Nanobody substitutions against a four-helix bundle copper-binding protein

The site on this Flavobacteriaceae four-helix bundle copper-binding protein poses a mixed chemical problem. Exposed phenylalanines lie among polar asparagine, glutamine and serine side chains, with charged residues at the edges. A binder has to cover the aromatic rings while leaving the polar groups nearby with hydrogen-bond partners or access to water.

Target sequence: MKKEALISILYKCVAKCYHCADACLEEPMDMSNCIRLNNVCATTCNALAEVLSTNFKETSGLINFCFFVCQQCEKECEQHTNNHCQVCAQACKECANACQEYLQEHD

Starting nanobody: QVQLQESGGGLVQPGGSLRLSCAASGSHFFMYIKGWYRQAPGKQREPVAISESSGRLDYAEPVKGRFTISRDNAQNKVYLQMNSLKPEDTAVYYCWLGHPYLDEESWGQGTQVTVSS

Co-folded model of the target and the binder:
């Protein structure tokens, strides 16, 4: 996987996670864990995409953490039937898979 | 839940070499911290070699330059190449995985290494 492809997937995940966190605010049930994880995931993916856009070489630790956060966010969002949660879960799954693929190819 | 299985231990003369192997079962091996620990008779278990998830390597002072940790994330394996072995290296060697972000770790059952004439 090329760096540019990973950056693209990360920014897509940022958008889906921020949208999901915002949409969760209008739900009548307590969505606080989902909101927190979506915001953490979006922030982490954005930071990684920005770092990958530079020539900084020591990125594997941040990619590994982003993988972990995307998995946590996927797992949380999958538990909810809301459309925005299911869309976000899929985006987080794709992002986690991309992080894993990139790490294994550049290890 | 990750399960670990060591192999490659045995009896070797001083100055000899051994290669320990550890096979891991379970998902996401690539993200874990990998390591080898050892426990000599009557002593506490101590770290020998650590491979961070980033790829950074850390060795205990007594083994620097003699032991080399390596990993194969595609095959879920961790290795310890032990060269220039000394009697004081005699111990049970344990494969170890640590989760970098959670309080989770896994231990192998251990493999005996004996360095004797």
């Amino acid at each position: 996987m090329k760096k540019e492809a990973l950056i693209s997937i990360l920014y897509k995940c940022v958008a889906k996670c921020y949208h999901c966190a915002d949409a969760c605010l209008e739900e009548p049930m307590d969505m606080s864990n989902c909101i927190r994880l979506n915001n953490v995931c979006a922030t982490t993916c954005n930071a990684l995409a920005e770092v990958l856009s530079t020539n900084f070489k020591e990125t594997s630790g941040l990619i590994n953490f982003c993988f972990f956060v995307c998995q946590q966010c996927e797992k949380e969002c999958e538990q909810h039937t809301n459309n925005h949660c299911q869309v976000c879960a899929q985006a987080c799954k794709e992002c986690a898979n991309a992080c894993q693929e990139y790490l294994q190819e550049h290890d | 839940q990750v399960q670990l299985q060591e192999s490659g231990g045995g009896l070797v003369q001083p100055g000899g070499s051994l290669r320990l192997s550890c096979a891991a079962s379970g998902s996401h091996f690539f993200m874990y911290i990998k390591g080898w620990y050892r426990q000599a008779p009557g002593k506490q278990r101590e770290p020998v070699a650590i491979s961070e998830s980033s790829g950074r390597l850390d060795y205990a002072e007594p083994v620097k330059g003699r032991f080399t940790i390596s990993r194969d994330n595609a095959q879920n394996k961790v290795y310890l190449q032990m060269n220039s072995l000394k009697p004081e290296d005699t111990a049970v060697y344990y494969c170890w995985l640590g989760h970098p972000y959670l309080d989770e770790e896994s231990w192998g059952q251990g493999t005996q290494v004996t360095v004797s004439s």

Every structure here is a computed model of the binder with its target, and every outcome is a prediction drawn from such models, with nothing measured. Residues are numbered sequentially along each chain, without an antibody numbering scheme. Substitutions are always in the binder, and target residues are identified as such.

At the start, the binder's CDR1 loop lies across target Phe67, CDR2 hydrogen-bonds to target Ser60 and Asn64, and CDR3 covers target Phe68. Framework residues Arg71 and Asn73 reach target Asp107. Each mutant is made from the running best and compared with it.

Mutant 1 changes serine 53 to histidine and serine 54 to tyrosine in CDR2. Ser53 hydrogen-bonds to target Asn64, and the backbone of Ser54 to target Ser60. The pair is predicted to be tolerated, with about equal standing, and the starting design remains the running best. His53 now rests against target Asn64 and Tyr54 against target Ser60, so the added surface contact may roughly offset the lost hydrogen bonds.

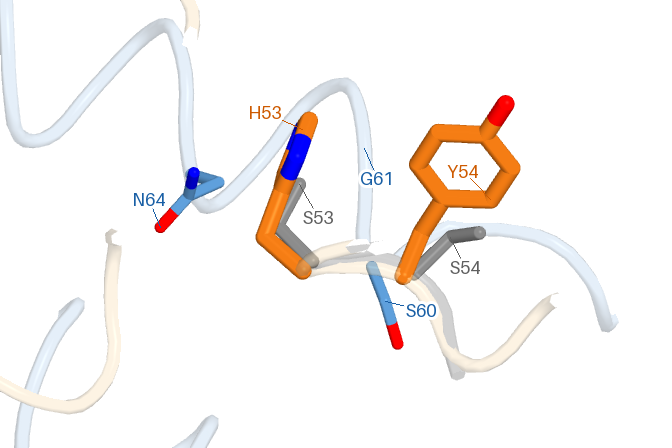
Serine 53 to histidine and serine 54 to tyrosine near target Ser60, Gly61 and Asn64, with old side chains gray, new ones orange and target residues blue. The close-ups each come from a single predicted structure, whose polar contacts are dashed; some don't hold up in repeat predictions, and the text doesn't count them.

Mutant 2 combines phenylalanine 30 to isoleucine, serine 53 to asparagine and glycine 55 to arginine. Phe30 in CDR1 touches target Phe67, Gln100 and Leu103, Ser53 bonds to target Asn64, and Gly55 has no lasting contact. The combination is predicted to be advantageous and becomes the running best. Ile30 sits against target Leu103 and Gln104, Asn53 hydrogen-bonds to target Ser60, and Arg55 grazes target Lys57. Ser54 leaves target Ser60 to bond with target Asp107 through both backbone and side chain, while Asn73 and Tyr101 lose hydrogen bonds to target Asp107 and Asn64, respectively. This suggests a better seating of the loops, though no single substitution can take the credit.

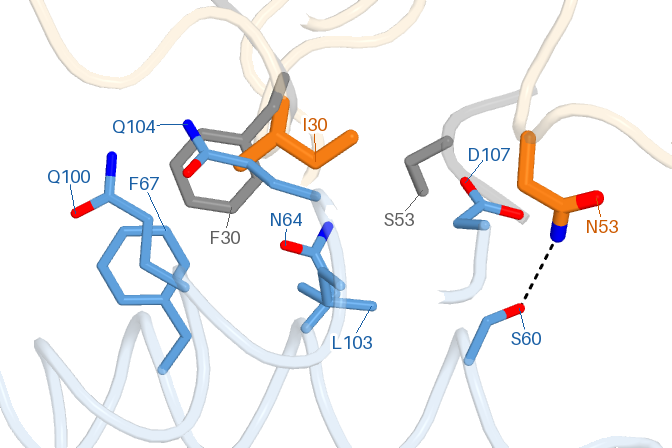
Phenylalanine 30 to isoleucine and serine 53 to asparagine, with target Ser60, Asn64, Phe67, Leu103, Gln104 and Asp107.

Mutant 3 takes histidine 28 to leucine in CDR1 and glycine 98 to lysine in CDR3. His28 lies against target Phe67 and hydrogen-bonds to target Gln71, whereas Gly98 makes no persistent contact. Predicted to be advantageous, both substitutions enter the running best. Leu28 keeps the phenylalanine contact, Lys98 stays clear of the target, and the Ser27 backbone gains a hydrogen bond to target Gln100. Asn53 now touches target Ser60 without bonding, and Arg56 loses a salt bridge to target Glu58. Leucine may suit the nonpolar ring better than histidine does, but an indirect effect of Lys98 cannot be excluded.

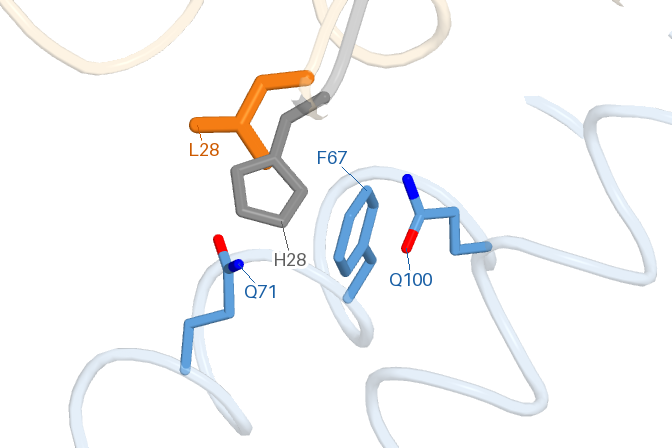
Histidine 28 to leucine, with target Phe67, Gln71 and Gln100.

Mutant 4 changes leucine 28 to tryptophan and tyrosine 101 to glycine. Leu28 touches target Phe67. Tyr101 in CDR3 lies against target Asn64, Phe65 and Phe68 and hydrogen-bonds to the Phe65 backbone. The result is predicted to be severely damaging, and modelling finds no reliable arrangement of the complex. Losing the tyrosine's broad contact is a plausible cause, though the bulky tryptophan could contribute.

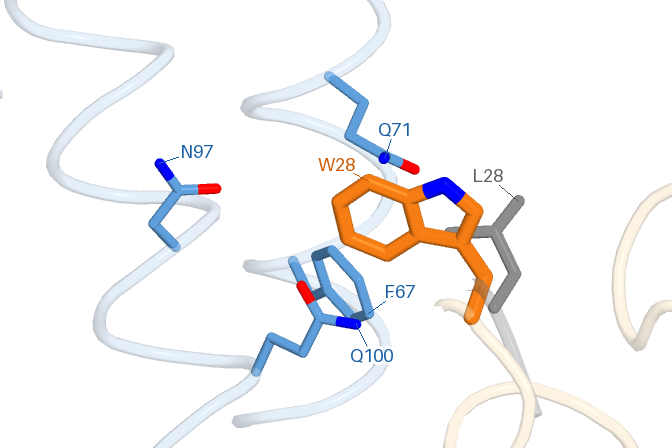
Leucine 28 to tryptophan, laid onto the earlier design's pose, with target Phe67, Gln71, Asn97 and Gln100.

Mutant 5 pairs isoleucine 30 to phenylalanine with methionine 31 to threonine. Ile30 contacts target Leu103 and Gln104. Met31 spans target Asn64, Phe67 and Phe68, with a backbone hydrogen bond to the asparagine. Together they are predicted to be strongly damaging. Phe30 recovers its original contacts, while Thr31 adds a hydrogen bond to target Asn64 but reaches neither phenylalanine. Ser27 and Asn73 also lose their bonds to the target. A short polar side chain probably leaves the rings uncovered, although either substitution could be responsible.

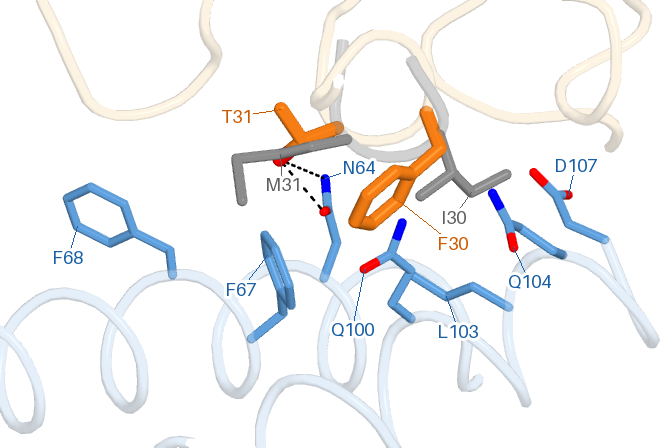
Isoleucine 30 to phenylalanine and methionine 31 to threonine, with target Asn64, Phe67, Phe68, Leu103 and Gln104.

Mutant 6 changes methionine 31 to leucine and arginine 55 to asparagine. Met31 bridges target Phe67 and Phe68, and Arg55 forms a salt bridge with target Glu58 in this model of the running best. The pair is predicted to be highly damaging, leaving the binder's placement uncertain. Branched leucine may fit the rings less well than flexible methionine, and asparagine cannot supply the charge pair. The two effects are not separated.

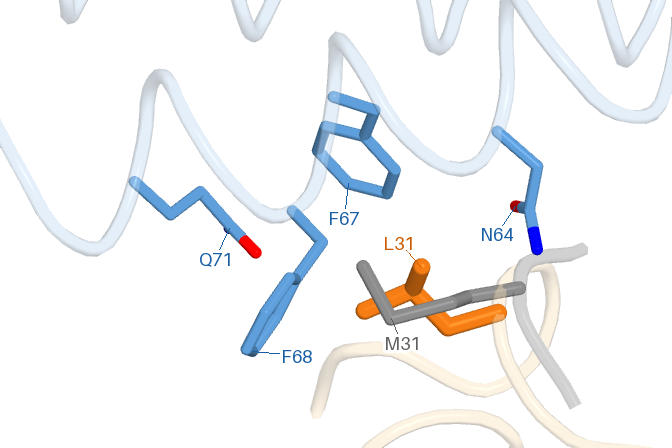
Methionine 31 to leucine, with target Asn64, Phe67, Phe68 and Gln71.

Mutant 7 changes only serine 27 to arginine, at a CDR1 position whose backbone bonds to target Gln100. This is predicted to be damaging. The backbone bond survives, but neighboring Leu28 loses contact with target Phe67, suggesting that the long side chain disturbs the lie of the loop.

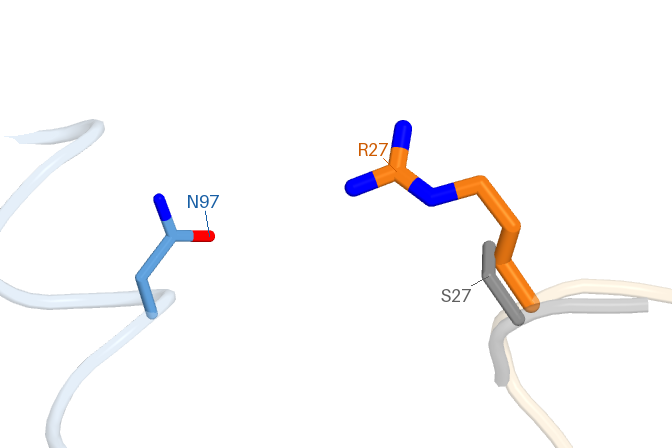
Serine 27 to arginine, with target Asn97.

Mutant 8 takes leucine 102 to phenylalanine in CDR3, where the leucine rests against target Phe68. The substitution is predicted to be severely damaging, and no dependable model of the complex emerges. Two aromatic rings might seem natural partners, but a rigid, bulky ring may not fit here.

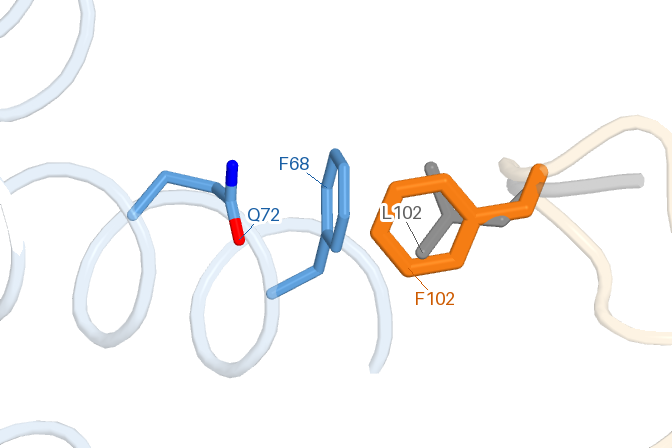
Leucine 102 to phenylalanine, with target Phe68 and Gln72.

Mutant 9 combines isoleucine 30 to phenylalanine with leucine 102 to arginine. The old residues touch target Leu103 and Gln104, and target Phe68, respectively. This combination is predicted to be strongly damaging. Phe30 again reaches target Phe67, Gln100 and Leu103, and Arg102 keeps the Phe68 contact while bonding to target Gln72. Elsewhere, Ser27, Met31 and Asn53 lose contacts with target Gln100, Asn64 and Ser60, respectively. The Ser27 bond disappears in both mutants that restore Phe30, hinting that the ring displaces CDR1, though neither tests it alone.

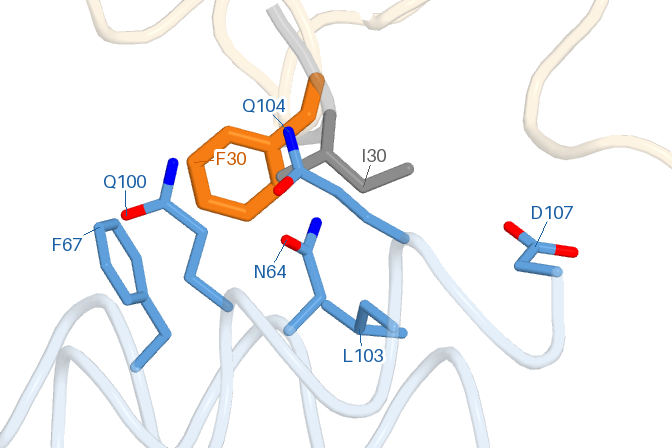
Isoleucine 30 to phenylalanine, with target Asn64, Phe67, Gln100, Leu103, Gln104 and Asp107.

Mutant 10 changes isoleucine 30 to leucine, its isomer, at the contact with target Leu103 and Gln104. The exchange is predicted to be highly damaging. Leu30 keeps both contacts and adds target Gln100, but Asn53 leaves target Ser60 and Asn73 loses its bond to the backbone of target Asp107. Since size and hydrophobicity hardly change, shape probably matters: isoleucine branches next to the backbone and may seat the loop differently.

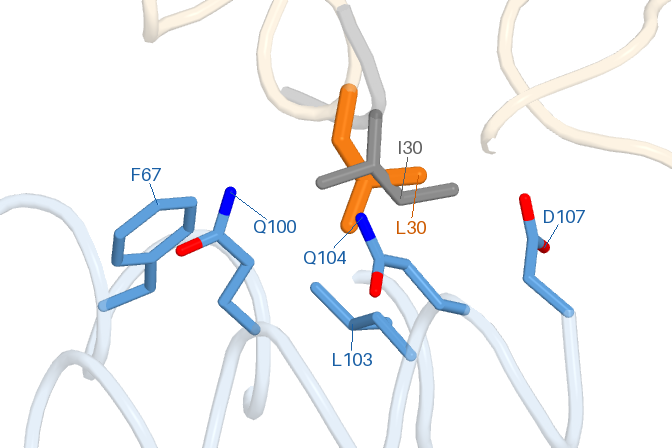
Isoleucine 30 to leucine, with target Phe67, Gln100, Leu103, Gln104 and Asp107.

Mutant 11 changes tyrosine 101 to glycine alone, removing the side chain that meets target Asn64, Phe65 and Phe68. It is predicted to be severely damaging, with no well-defined placement of the binder. This substitution would be enough to account for mutant 4, so the effect of Trp28 remains unknown.

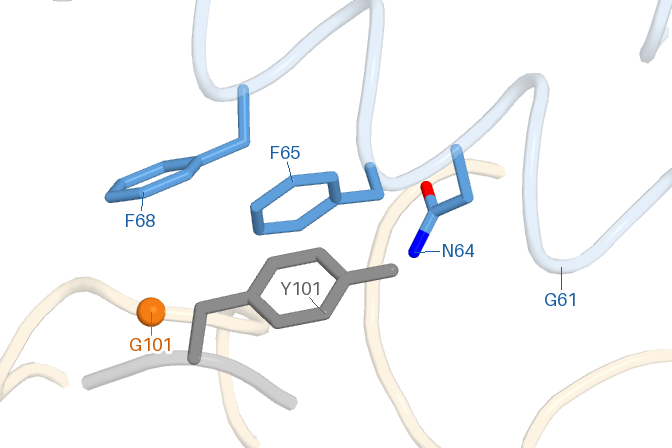
Tyrosine 101 to glycine, with target Gly61, Asn64, Phe65 and Phe68.

Mutant 12 pairs serine 54 to glutamate with leucine 102 to methionine. Ser54 nestles against target Asp107 and hydrogen-bonds to it, while Leu102 touches target Phe68. The two are predicted to be strongly damaging, and the complex cannot be modelled with confidence. Repulsion between the glutamate and the target's aspartate is a likely cause, but the methionine's share is unresolved.

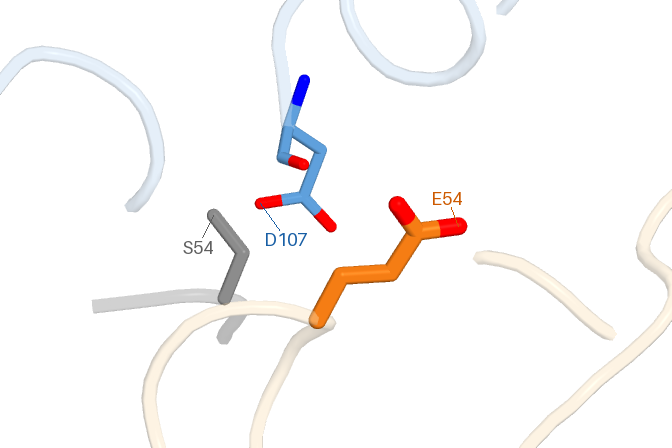
Serine 54 to glutamate, with target Asp107.

Mutant 13 changes serine 54 to aspartate, again at the hydrogen-bonded contact with target Asp107. The single substitution is predicted to be highly damaging. Asp54 only brushes that residue, the hydrogen bonds are gone, and Asn53 loses contact with target Ser60. Replacing a hydroxyl donor with a like charge probably pushes CDR2 away, consistent with mutant 12.

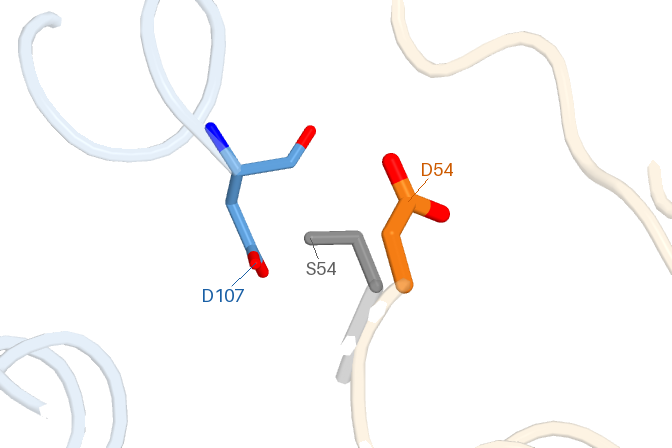
Serine 54 to aspartate, with target Asp107.

Mutant 14 takes tyrosine 101 to asparagine, where the ring covers target Asn64, Phe65 and Phe68 and the hydroxyl can reach the Phe65 backbone. This is predicted to be severely damaging and yields no trustworthy binding geometry. Asparagine can hydrogen-bond, but it presumably lacks the reach and flat surface needed here.

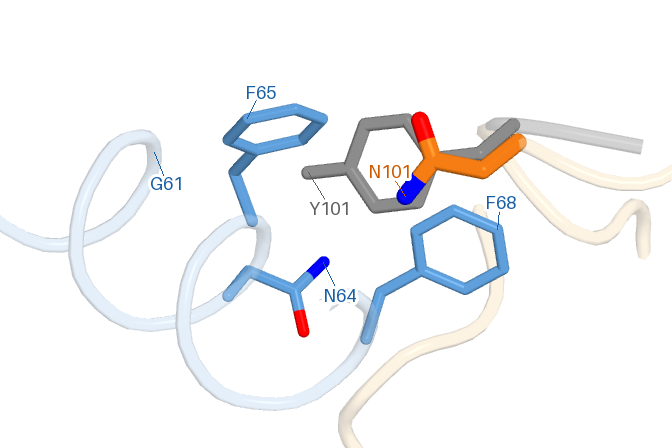
Tyrosine 101 to asparagine, laid onto the earlier design's pose, with target Gly61, Asn64, Phe65 and Phe68.

Mutant 15 changes tyrosine 101 to tryptophan at the same contact with target Asn64, Phe65 and Phe68. It is predicted to be damaging, though less so than glycine or asparagine. Trp101 touches the same residues but makes no hydrogen bond to the target backbone. An aromatic ring seems to provide much of what this position needs, with tyrosine's hydroxyl or smaller size completing the fit.

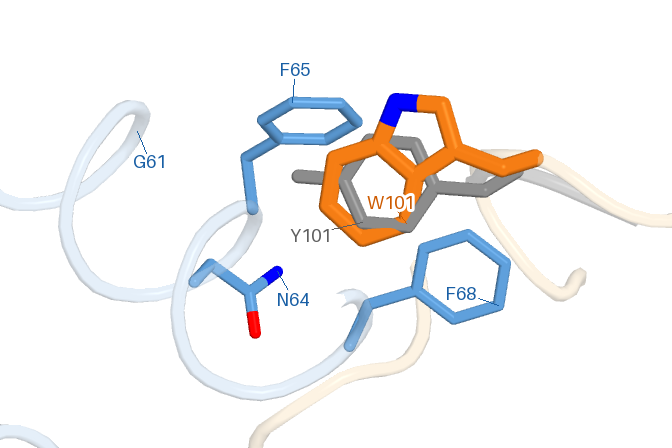
Tyrosine 101 to tryptophan, with target Gly61, Asn64, Phe65 and Phe68.

Mutant 16 changes leucine 102 to glutamate, beside target Phe68. The substitution is predicted to be advantageous and joins the running best. Glu102 still lies against the ring and gains no hydrogen bond or salt bridge, so the contacts do not explain the improvement. Possibly its methylene groups cover the ring while its carboxylate stays in water.

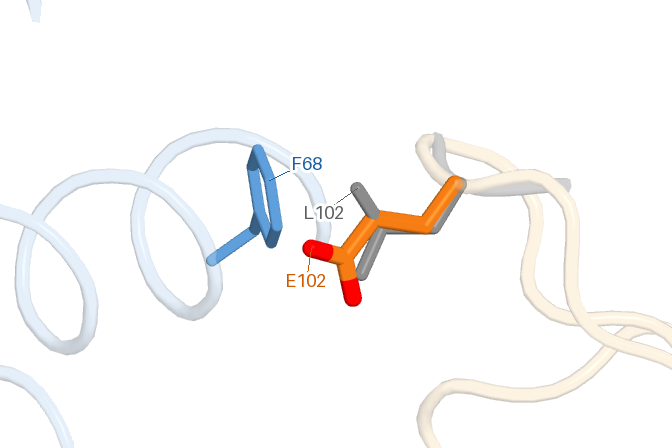
Leucine 102 to glutamate, with target Phe68.

Mutant 17 combines asparagine 53 to histidine with arginine 55 to alanine. Asn53 rests against target Ser60, and Arg55 now only skims target Lys57 and Glu58. The pair is predicted to be strongly damaging. His53 moves to target Asn64, and Ala55 has no consistent contact. Ser54 loses its side-chain bond to target Asp107, Asn73 trades bonds to the target's Gln104 and Asp107 backbone for one to the Asp107 side chain, and Tyr101 regains its bond to target Asn64. This resembles a return toward the starting arrangement, which may explain why His53 is tolerated in mutant 1, where there is no improved seating to lose. The loss of Arg55 could equally be responsible.

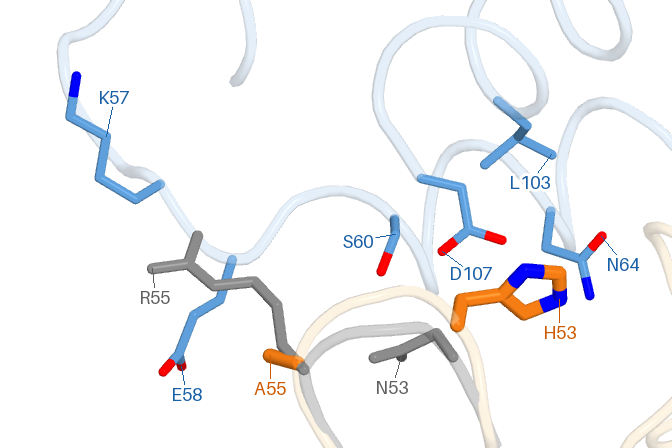
Asparagine 53 to histidine and arginine 55 to alanine, with target Lys57, Glu58, Ser60, Asn64 and Asp107.

Mutant 18 changes leucine 28 to asparagine, isoleucine 30 to proline and tyrosine 101 to arginine. Leu28 touches target Phe67, Ile30 target Leu103 and Gln104, and Tyr101 target Asn64, Phe65 and Phe68. The set is predicted to be severely damaging, and the modelling settles on no credible complex. Several hydrophobic contacts are altered at once and proline constrains CDR1, so no one cause can be assigned.

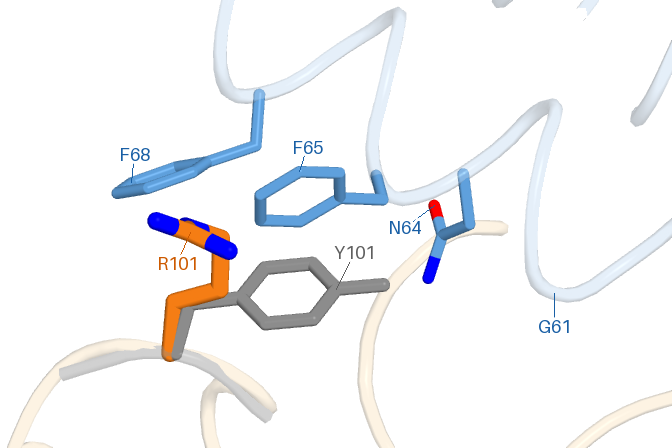
Tyrosine 101 to arginine, laid onto the earlier design's pose, with target Gly61, Asn64, Phe65 and Phe68.

The best design overall is mutant 16, which carries Leu28, Ile30, Asn53, Arg55, Lys98 and Glu102 in place of the starting residues. It is predicted to be far better than the starting nanobody, and its interface is modelled with confidence.

Final sequence: QVQLQESGGGLVQPGGSLRLSCAASGSLFIMYIKGWYRQAPGKQREPVAISENSRRLDYAEPVKGRFTISRDNAQNKVYLQMNSLKPEDTAVYYCWLKHPYEDEESWGQGTQVTVSS

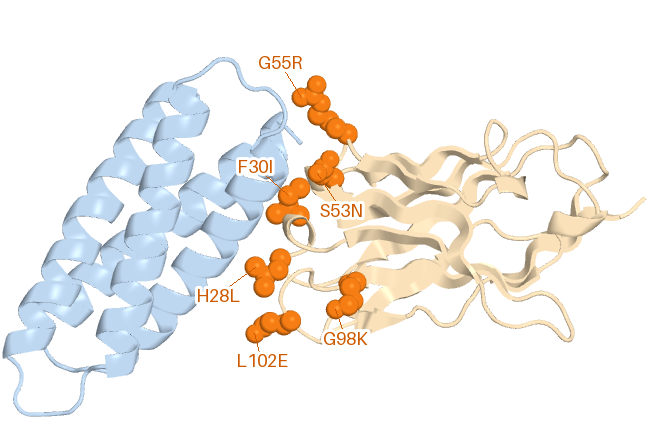
The whole final complex, with the target pale blue, the binder pale orange and side chains that differ from the start as orange spheres.

For this target, the predictions favor covering its Phe67 and Phe68 with closely fitted side chains. On the binder, Leu28 meets the first ring, Met31 spans both, and His99, Tyr101 and Glu102 gather around the second. The clearest preferences are for tyrosine at 101, offering a ring and a hydrogen bond to the backbone of target Phe65, and for branched isoleucine at 30, against target Leu103 and Gln104. Glutamate is preferred to leucine at 102. Support for Leu28, Met31, Asn53, Arg55 and Lys98 is less direct, because these positions change only in combination.

Around that core, the predictions favor small, neutral serines at 27 and 54, bonded to target Gln100 and Asp107, with framework Arg71 and Asn73 also holding Asp107. They argue against a negative charge at 54, arginine at 27, leucine at 30, phenylalanine at 102 and removing the ring at 101. An extra local contact is not enough when the modelled contacts of neighboring loops are lost with it.